# Side-chain recognition between a minibinder and YkoM

The target was YkoM, an uncharacterized HTH-type transcriptional regulator from Bacillus subtilis.

Target sequence: MMRLSFNEEEVERAMNLYRVFARAFKSVSEHSIRDSKEHGFNPTEFAVLELLYTRGPQKLQQIGSRLLLVSGNVTYVIDKLERNGFLVREQDPKDKRSVYAHLTDKGNEYLDKIYPIHALRIARAFSGLSPDEQDQLIVLLKKAGIHSQHLLFR

Starting binder: SEEERARELAIAYAQNEPLADMYMRNVIRRVRNGEKVSKSARKMTLIMAEYLEENAKSEEMRELALEVFRLFEEKGLYEILKQ

Structure prediction before any mutation:
Amino acid sequence: MMRLSFNEEEVERAMNLYRVFARAFKSVSEHSIRDSKEHGFNPTEFAVLELLYTRGPQKLQQIGSRLLLVSGNVTYVIDKLERNGFLVREQDPKDKRSVYAHLTDKGNEYLDKIYPIHALRIARAFSGLSPDEQDQLIVLLKKAGIHSQHLLFR
Amino acid sequence: SEEERARELAIAYAQNEPLADMYMRNVIRRVRNGEKVSKSARKMTLIMAEYLEENAKSEEMRELALEVFRLFEEKGLYEILKQ
Repeated sequence: MMRLSFNEEEVERAMNLYRVFARAFKSVSEHSIRDSKEHGFNPTEFAVLELLYTRGPQKLQQIGSRLLLVSGNVTYVIDKLERNGFLVREQDPKDKRSVYAHLTDKGNEYLDKIYPIHALRIARAFSGLSPDEQDQLIVLLKKAGIHSQHLLFR
Repeated sequence: SEEERARELAIAYAQNEPLADMYMRNVIRRVRNGEKVSKSARKMTLIMAEYLEENAKSEEMRELALEVFRLFEEKGLYEILKQ
């Protein structure tokens, strides 16, 4: 059941929160975009490589859902990265209908060099918050995001 | 030099323990799974572990550094760093 009524103060607070959140996300994301470009990737390509590097092999469906990509976009990016030798697709030996992507040696070696630079840049972008403040923000963003996502699937 | 920049990067990582934790655990996972880890990643991980053994702010990070030393010795990875 969805709450359908809010007073004026509640609406104004939510709208202000939304605007502040959107500006913060845009500012931090610009660091990721610029760093990705310096290493020869667009933001989506880098996000896929980063996911595989940090989390290991992933099903193509998981890549799409974790990065919030439509299926056609996932396939296009995976095809490009595979053509360039950064990842390969392999069937799940236990389920031939499941396809995993994983980094090649070339992909891992490349990310071994560029990922530390990228991650440090993102850490610096958040360094206006203390570690405790960053932890608190993570908790609040997860809570808000999970609730918001549930509303989309009702 | 490239080597000096790589060492500086590794030390900057080690001084940011959440970043070091993530990077070192990725390398540890790959080594334990028999996956290839580049010479640069092994070198960076070892430099971070050397720094953290003496300078870690948390006990967990010092223990992680010791785990790297044990794992690299077990898997014979020290030879790659002598070049």

Every structure here was computed rather than measured, and every verdict on binding is a prediction drawn from a modelled interface.

## The binder's three helices

The first mutant carried Ala12Trp in helix 1. The starting binder had no reliable placement on the target, so the alanine had no assignable partners. With this change, predicted affinity stayed equally poor. The placement remained uncertain, and the starting design served as the current lead.

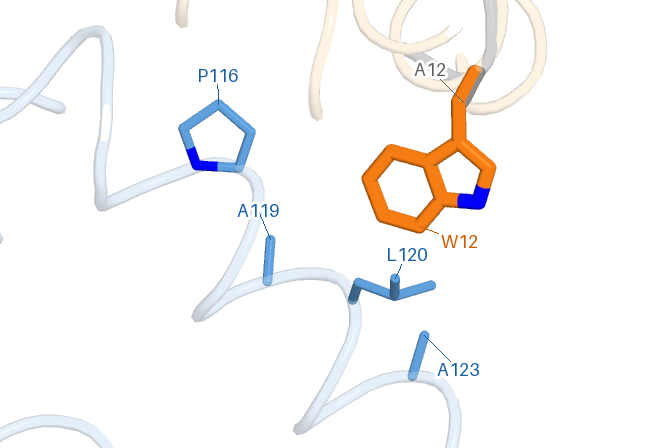
Ala12Trp near target Pro116, Ala119, Leu120 and Ala123, with the old binder overlaid on the new pose, the old side chain gray, the new one orange and target residues blue. The close-ups each come from a single predicted structure, whose polar contacts are dashed; a bond that most other predictions lack is treated as absent in the text.

Leu19Tyr+Met44Tyr replaced hydrophobic residues in helices 2 and 3, again without known partners. After these changes, the binder was expected to bind as poorly as before. The added rings produced no dependable binding mode, and neither was kept.

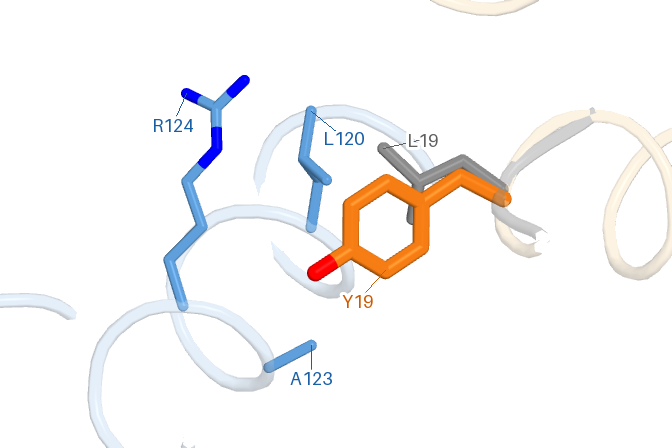
Leu19Tyr near target Leu120, Ala123 and Arg124, with the old binder overlaid on the new pose.

Ser40Tyr enlarged a small polar residue in helix 3 whose contacts were likewise undefined. Per the model, binding moved upward, and this mutant became the current lead. The binder now took a defined position, with Tyr40 against target Asp112 and Lys113. The ring probably supplied a broad surface for the carbon portions of these charged side chains, which serine was too short to offer.

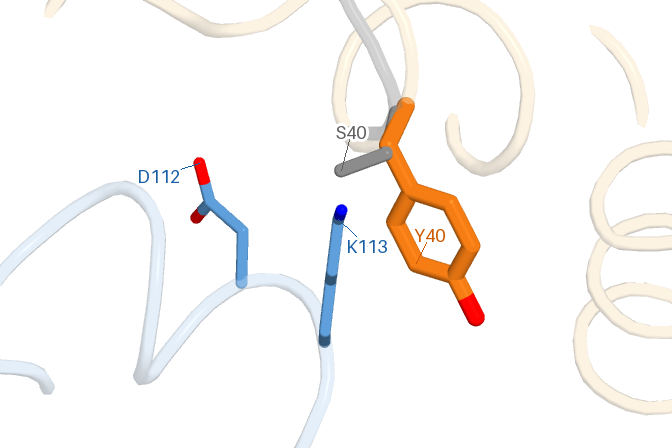
Ser40Tyr beside target Asp112 and Lys113.

Tyr13Phe+Met22Tyr altered a helix 1 tyrosine that rested on target Pro116 and Ala119, and a helix 2 methionine that lay against target Thr54 and Tyr115. Together, the changes severely compromised predicted affinity. No reliable arrangement survived. Either the missing hydroxyl or a rigid ring in place of flexible methionine could have been responsible.

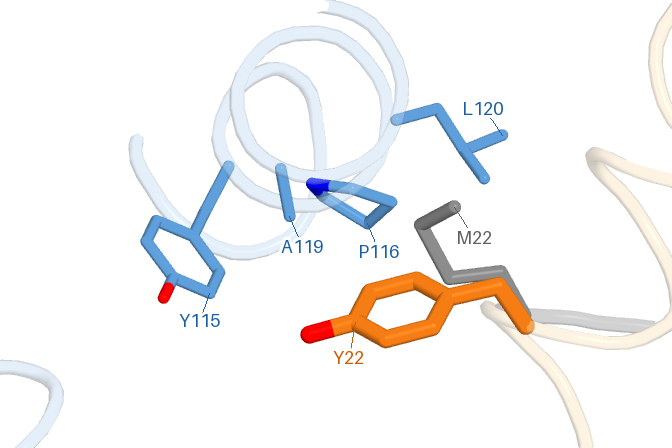
Met22Tyr near target Tyr115, Pro116, Ala119 and Leu120, with the old binder overlaid on the new pose.

Ala12Val+Ala41Tyr enlarged two alanines, the first grazing target Leu120 and the second, in helix 3, touching target Asp112. After these changes, the binder was predicted to bind far more loosely than the current lead. It could no longer be placed with confidence. Crowding was a plausible cause, though it could not be traced to one position.

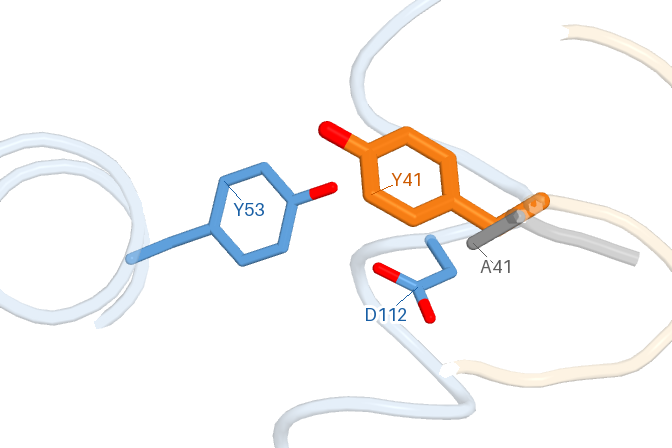
Ala41Tyr beside target Tyr53 and Asp112.

## Around target Glu109 and Asp112

Arg30His+Ser38Thr changed two partners of target Asp112. Arg30, in helix 2, formed a salt bridge with it and touched target Asn108, while Ser38, in a loop, hydrogen-bonded to it and touched target Glu109. Modelled binding fell steeply. The complex lost its definition, perhaps partly because histidine, shorter and mostly neutral, is a poor substitute for arginine in an ion pair.

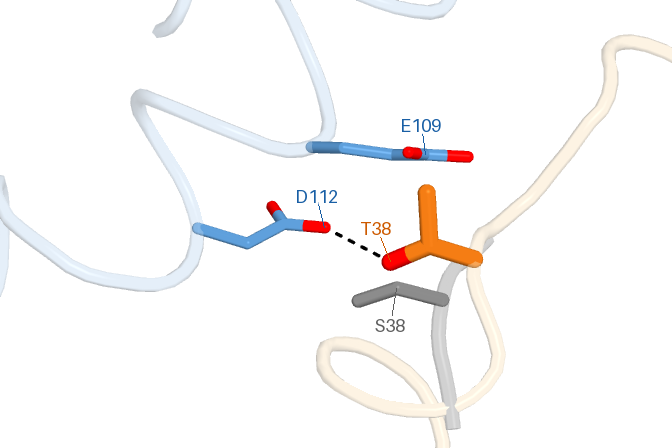
Ser38Thr in the double mutant, beside target Glu109 and Asp112.

Ser38Thr was then made alone, at the serine that met target Glu109 and Asp112. This change compromised predicted affinity, though less than the pair had. The placement was again uncertain. Since threonine retains a hydroxyl, its extra methyl group may have crowded the contact or altered the loop's shape.

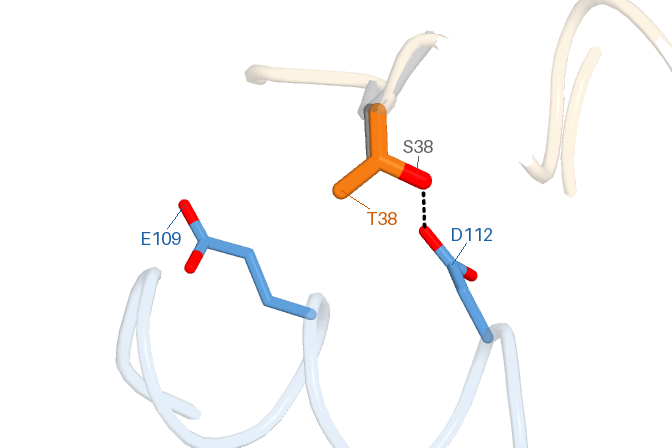
Ser38Thr alone, beside target Glu109 and Asp112.

Arg30Ile put a branched hydrocarbon in place of the arginine that reached target Asn108 and Asp112. Afterward, the binder was expected to bind much more loosely. No trustworthy complex emerged. This single change showed the position's importance in the model, probably because pairing with the aspartate required both length and positive charge.

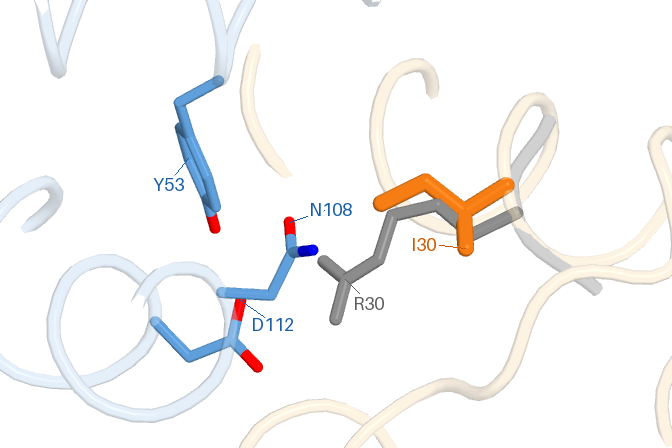
Arg30Ile beside target Tyr53, Asn108 and Asp112.

## Around target Tyr53, Tyr115 and Pro116

Arg25Ile+Met44Gln replaced a helix 2 arginine with no persistent target partner and a methionine that leaned on target Pro116. Relative to the current lead, computed binding moved downward. Neither new residue held a contact. Binder Tyr13 reached target Leu120 and binder Arg30 hydrogen-bonded to target Asn108, but binder Leu19 left Leu120 and binder Lys36 lost its salt bridge to target Glu109. Polar glutamine may have suited the proline ring less well, although its effect was not isolated.

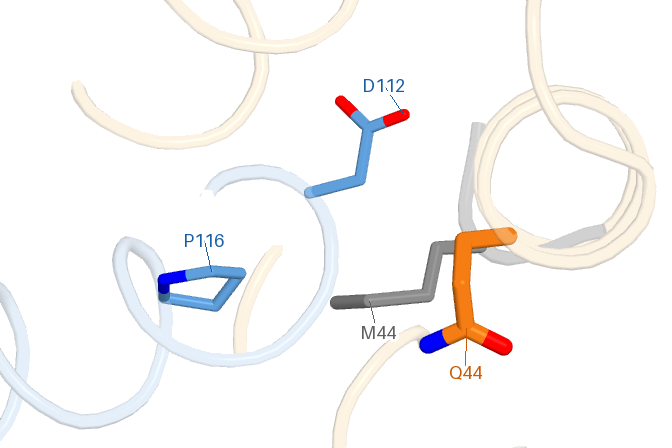
Met44Gln beside target Asp112 and Pro116.

Arg29Leu removed a helix 2 side chain that hydrogen-bonded to the backbone of target Tyr53. The change gave a lower predicted affinity. Leucine found no lasting partner, and the contacts of binder Arg30 with target Asn108 and binder Lys36 with target Glu109 also lapsed. A shorter side chain unable to donate a hydrogen bond probably left this edge less secure.

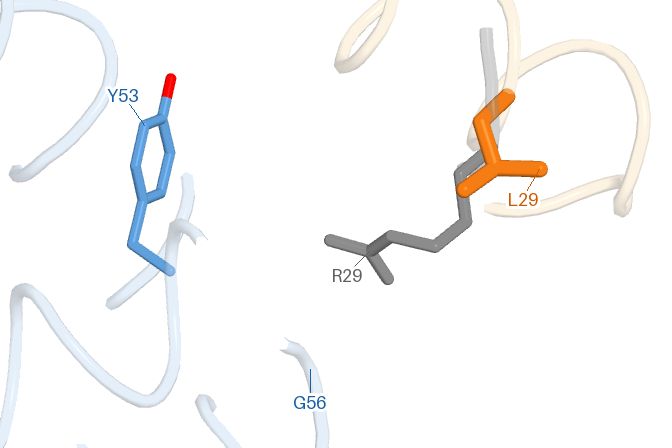
Arg29Leu beside target Tyr53 and Gly56.

Met22Gln exchanged the methionine lying on target Thr54 and Tyr115 for an amide of similar length. After this change, the binder was predicted to bind about as before, and the current lead stood. Gln22 touched and hydrogen-bonded to Tyr115 but left Thr54. Binder Lys36 traded packing for a salt bridge at target Asp105, and binder Arg30 slipped off target Asn108. The polar gains apparently offset the lost packing.

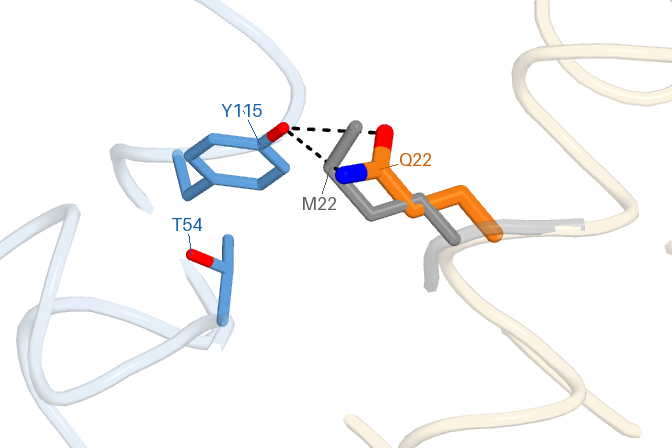
Met22Gln beside target Thr54 and Tyr115.

## Helix 1 and the target's hydrophobic patch

Tyr13Trp enlarged the binder ring that covered target Pro116 and Ala119. Per the model, binding declined. Tryptophan kept only Pro116. Binder Asn16, Leu19 and Tyr23 gained contacts, but binder Met22 left target Tyr115, binder Met44 left Pro116, and the salt bridge from binder Lys36 to target Glu109 broke. The larger ring seemed to shift the interface at its neighbours' expense.

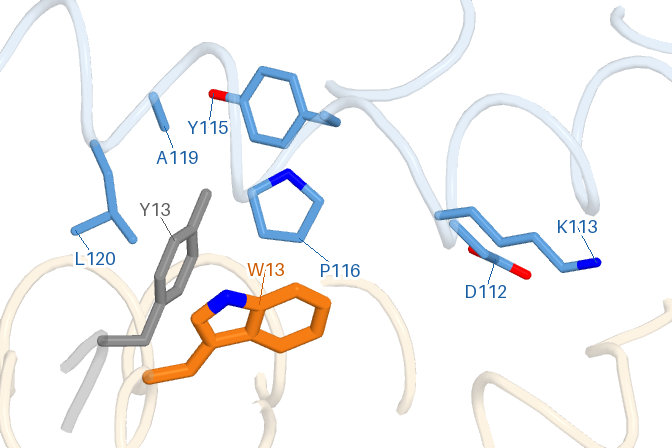
Tyr13Trp among target Asp112, Lys113, Tyr115, Pro116, Ala119 and Leu120.

Leu9Phe+Lys57Asp changed a helix 1 leucine that only brushed target Ile117 and Leu120, and a loop lysine with no regular target contact. The pair improved predicted affinity and joined Ser40Tyr in the current lead. Phe9 lay against target Pro116, Ile117 and Leu120, although binder Asn26 lost its hydrogen bond to the backbone of target Tyr53. Fuller hydrophobic contact could explain the gain, but the charge reversal at position 57 may also have contributed.

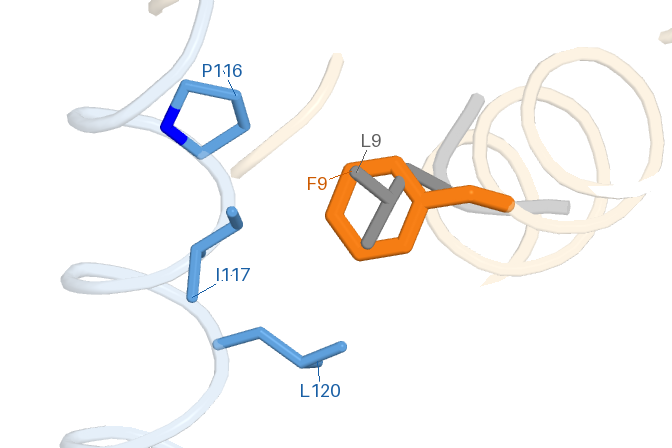
Leu9Phe beside target Pro116, Ile117 and Leu120.

Tyr13Val+Met22Gln replaced residues that now touched target Pro116 and Tyr115, respectively. After these changes, the binder was expected to bind slightly more tightly, and both were carried forward. Val13 only skimmed target Pro116 and Leu120, while Gln22 met target Thr54 and Tyr115 and hydrogen-bonded to the latter. Binder Leu19 gained Tyr115 and Pro116, and binder Asn26 recovered its backbone bond. In exchange, binder Ser38 lost its bond to target Asp112 and binder Met44 left Pro116. The smaller valine may have let helix 2 settle closer, but it was never tested alone.

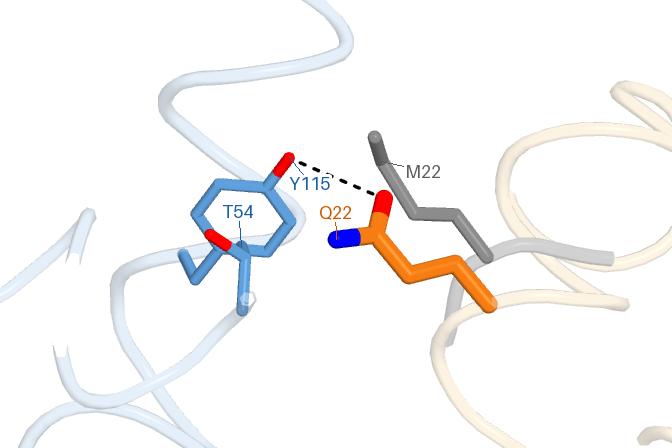
Met22Gln in the double mutant, beside target Thr54 and Tyr115.

## The centre of the interface and its flanks

Tyr23Lys+Ser38Tyr altered a helix 2 tyrosine that lay across target Asp112 and Pro116 and hydrogen-bonded to the Asp112 backbone, along with the loop serine beside target Glu109. Modelled binding dropped far below that of the current lead. The binder had no dependable position. Loss of the central ring, excess bulk in the loop, or both could have been the cause.

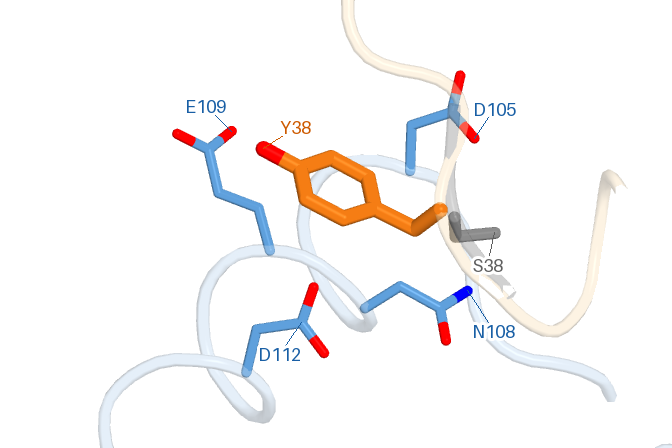
Ser38Tyr near target Asp105, Asn108, Glu109 and Asp112, with the old binder overlaid on the new pose.

Phe9Ile+Asn26Trp replaced the phenylalanine then resting on target Pro116 and Ile117, and the helix 2 asparagine bonded to the backbone of target Tyr53. Introduced together, they compromised predicted affinity. Ile9 kept Ile117, and Trp26 lay against Tyr53 without the hydrogen bond. Binder Glu2 formed a salt bridge with target Lys113, and binder Ala12 and Val13 settled on target Leu120. However, binder Leu19 left target Tyr115 and Pro116, and binder Tyr23 lost its packing against target Asp112, suggesting that helix 2 had been displaced.

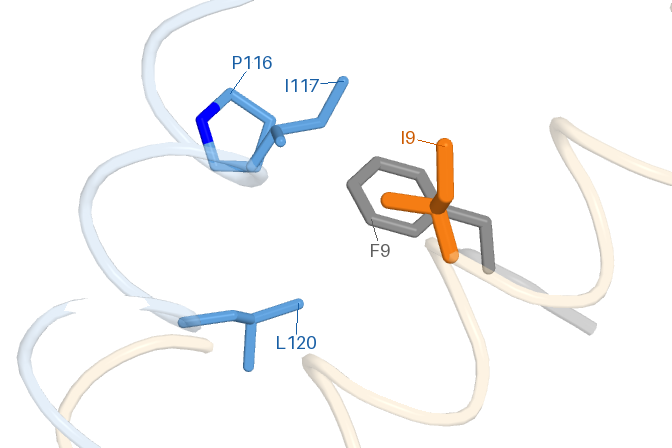
Phe9Ile in the double mutant, beside target Pro116, Ile117 and Leu120.

Phe9Ile was next made alone, removing the same ring from target Pro116 and Ile117. After this change, the binder was predicted to bind more tightly, and the mutant became the current lead. Ile9 touched Ile117 and binder Ala12 gained target Leu120, while binder Leu19 gave up Pro116. The compact side chain may have seated helix 1 more comfortably. The comparison also pointed to Asn26Trp as the costly change in the preceding pair.

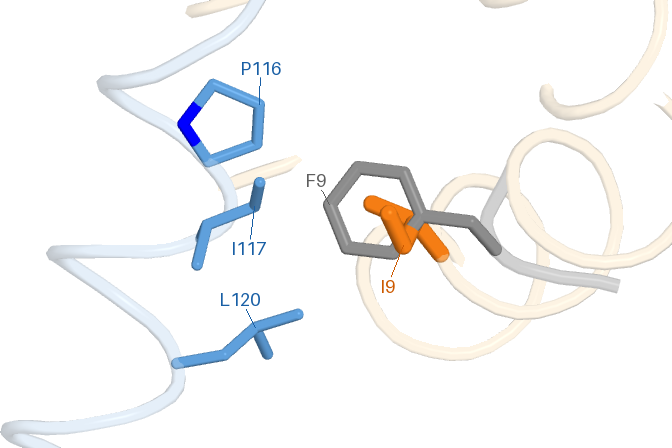
Phe9Ile alone, beside target Pro116, Ile117 and Leu120.

Ala12Phe+Tyr40Asn enlarged the alanine against target Leu120 and shortened the tyrosine against target Asp112 and Lys113. Per the model, binding moved sharply downward. The complex could no longer be placed reliably. This agreed with the earlier benefit of Tyr40, although crowding at position 12 may have shared the blame.

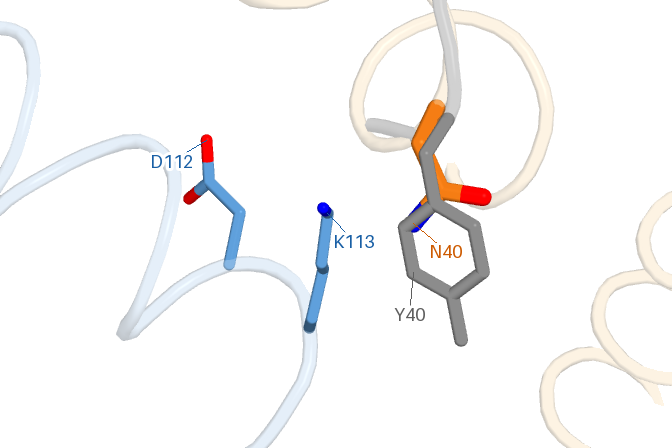
Tyr40Asn beside target Asp112 and Lys113.

## The interface as a whole

The best design carried Leu9Ile+Tyr13Val+Met22Gln+Ser40Tyr+Lys57Asp. It ranked far above the start in predicted binding, and its interface was modelled with moderate confidence.

Final binder: SEEERAREIAIAVAQNEPLADQYMRNVIRRVRNGEKVSKYARKMTLIMAEYLEENADSEEMRELALEVFRLFEEKGLYEILKQ

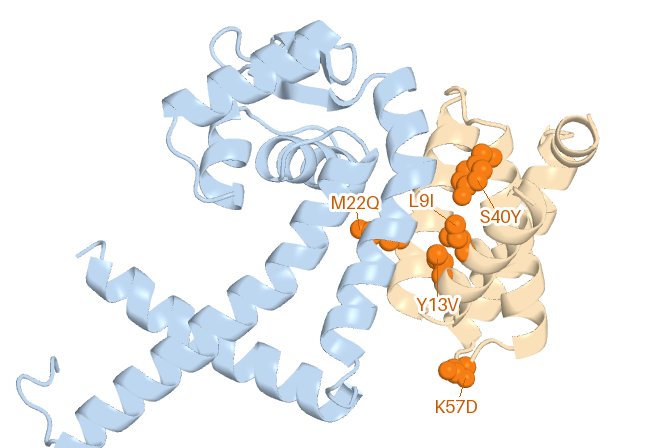
The whole final complex, with the target pale blue, the binder pale orange and the side chains that differ from the start as orange spheres.

The predictions favored a binder that surrounded target Asp112. The clearest preferences, each supported by a single change, were tyrosine at binder position 40, a long, positively charged arginine at 30 and a small serine at 38. Binder Tyr23 and Ala41 completed this group, but were changed only in pairs.

Toward target Tyr53, the predictions favored hydrogen-bond donors able to reach the backbone: binder Asn26, and also Arg29, although its bond was not among the final contacts. Against target Thr54 and Tyr115, binder position 22 accepted either methionine or glutamine, both flexible and of moderate size.

On the target's hydrophobic patch from Pro116 to Leu120, the favored binder residues were compact and aliphatic: Ile9, Ala12, Val13 and Leu19. The predictions argued against tryptophan at 13 or 26, threonine at 38, and hydrocarbons in place of Arg29 or Arg30. Larger residues at 12, 22 and 41 were also suspect, on less direct evidence.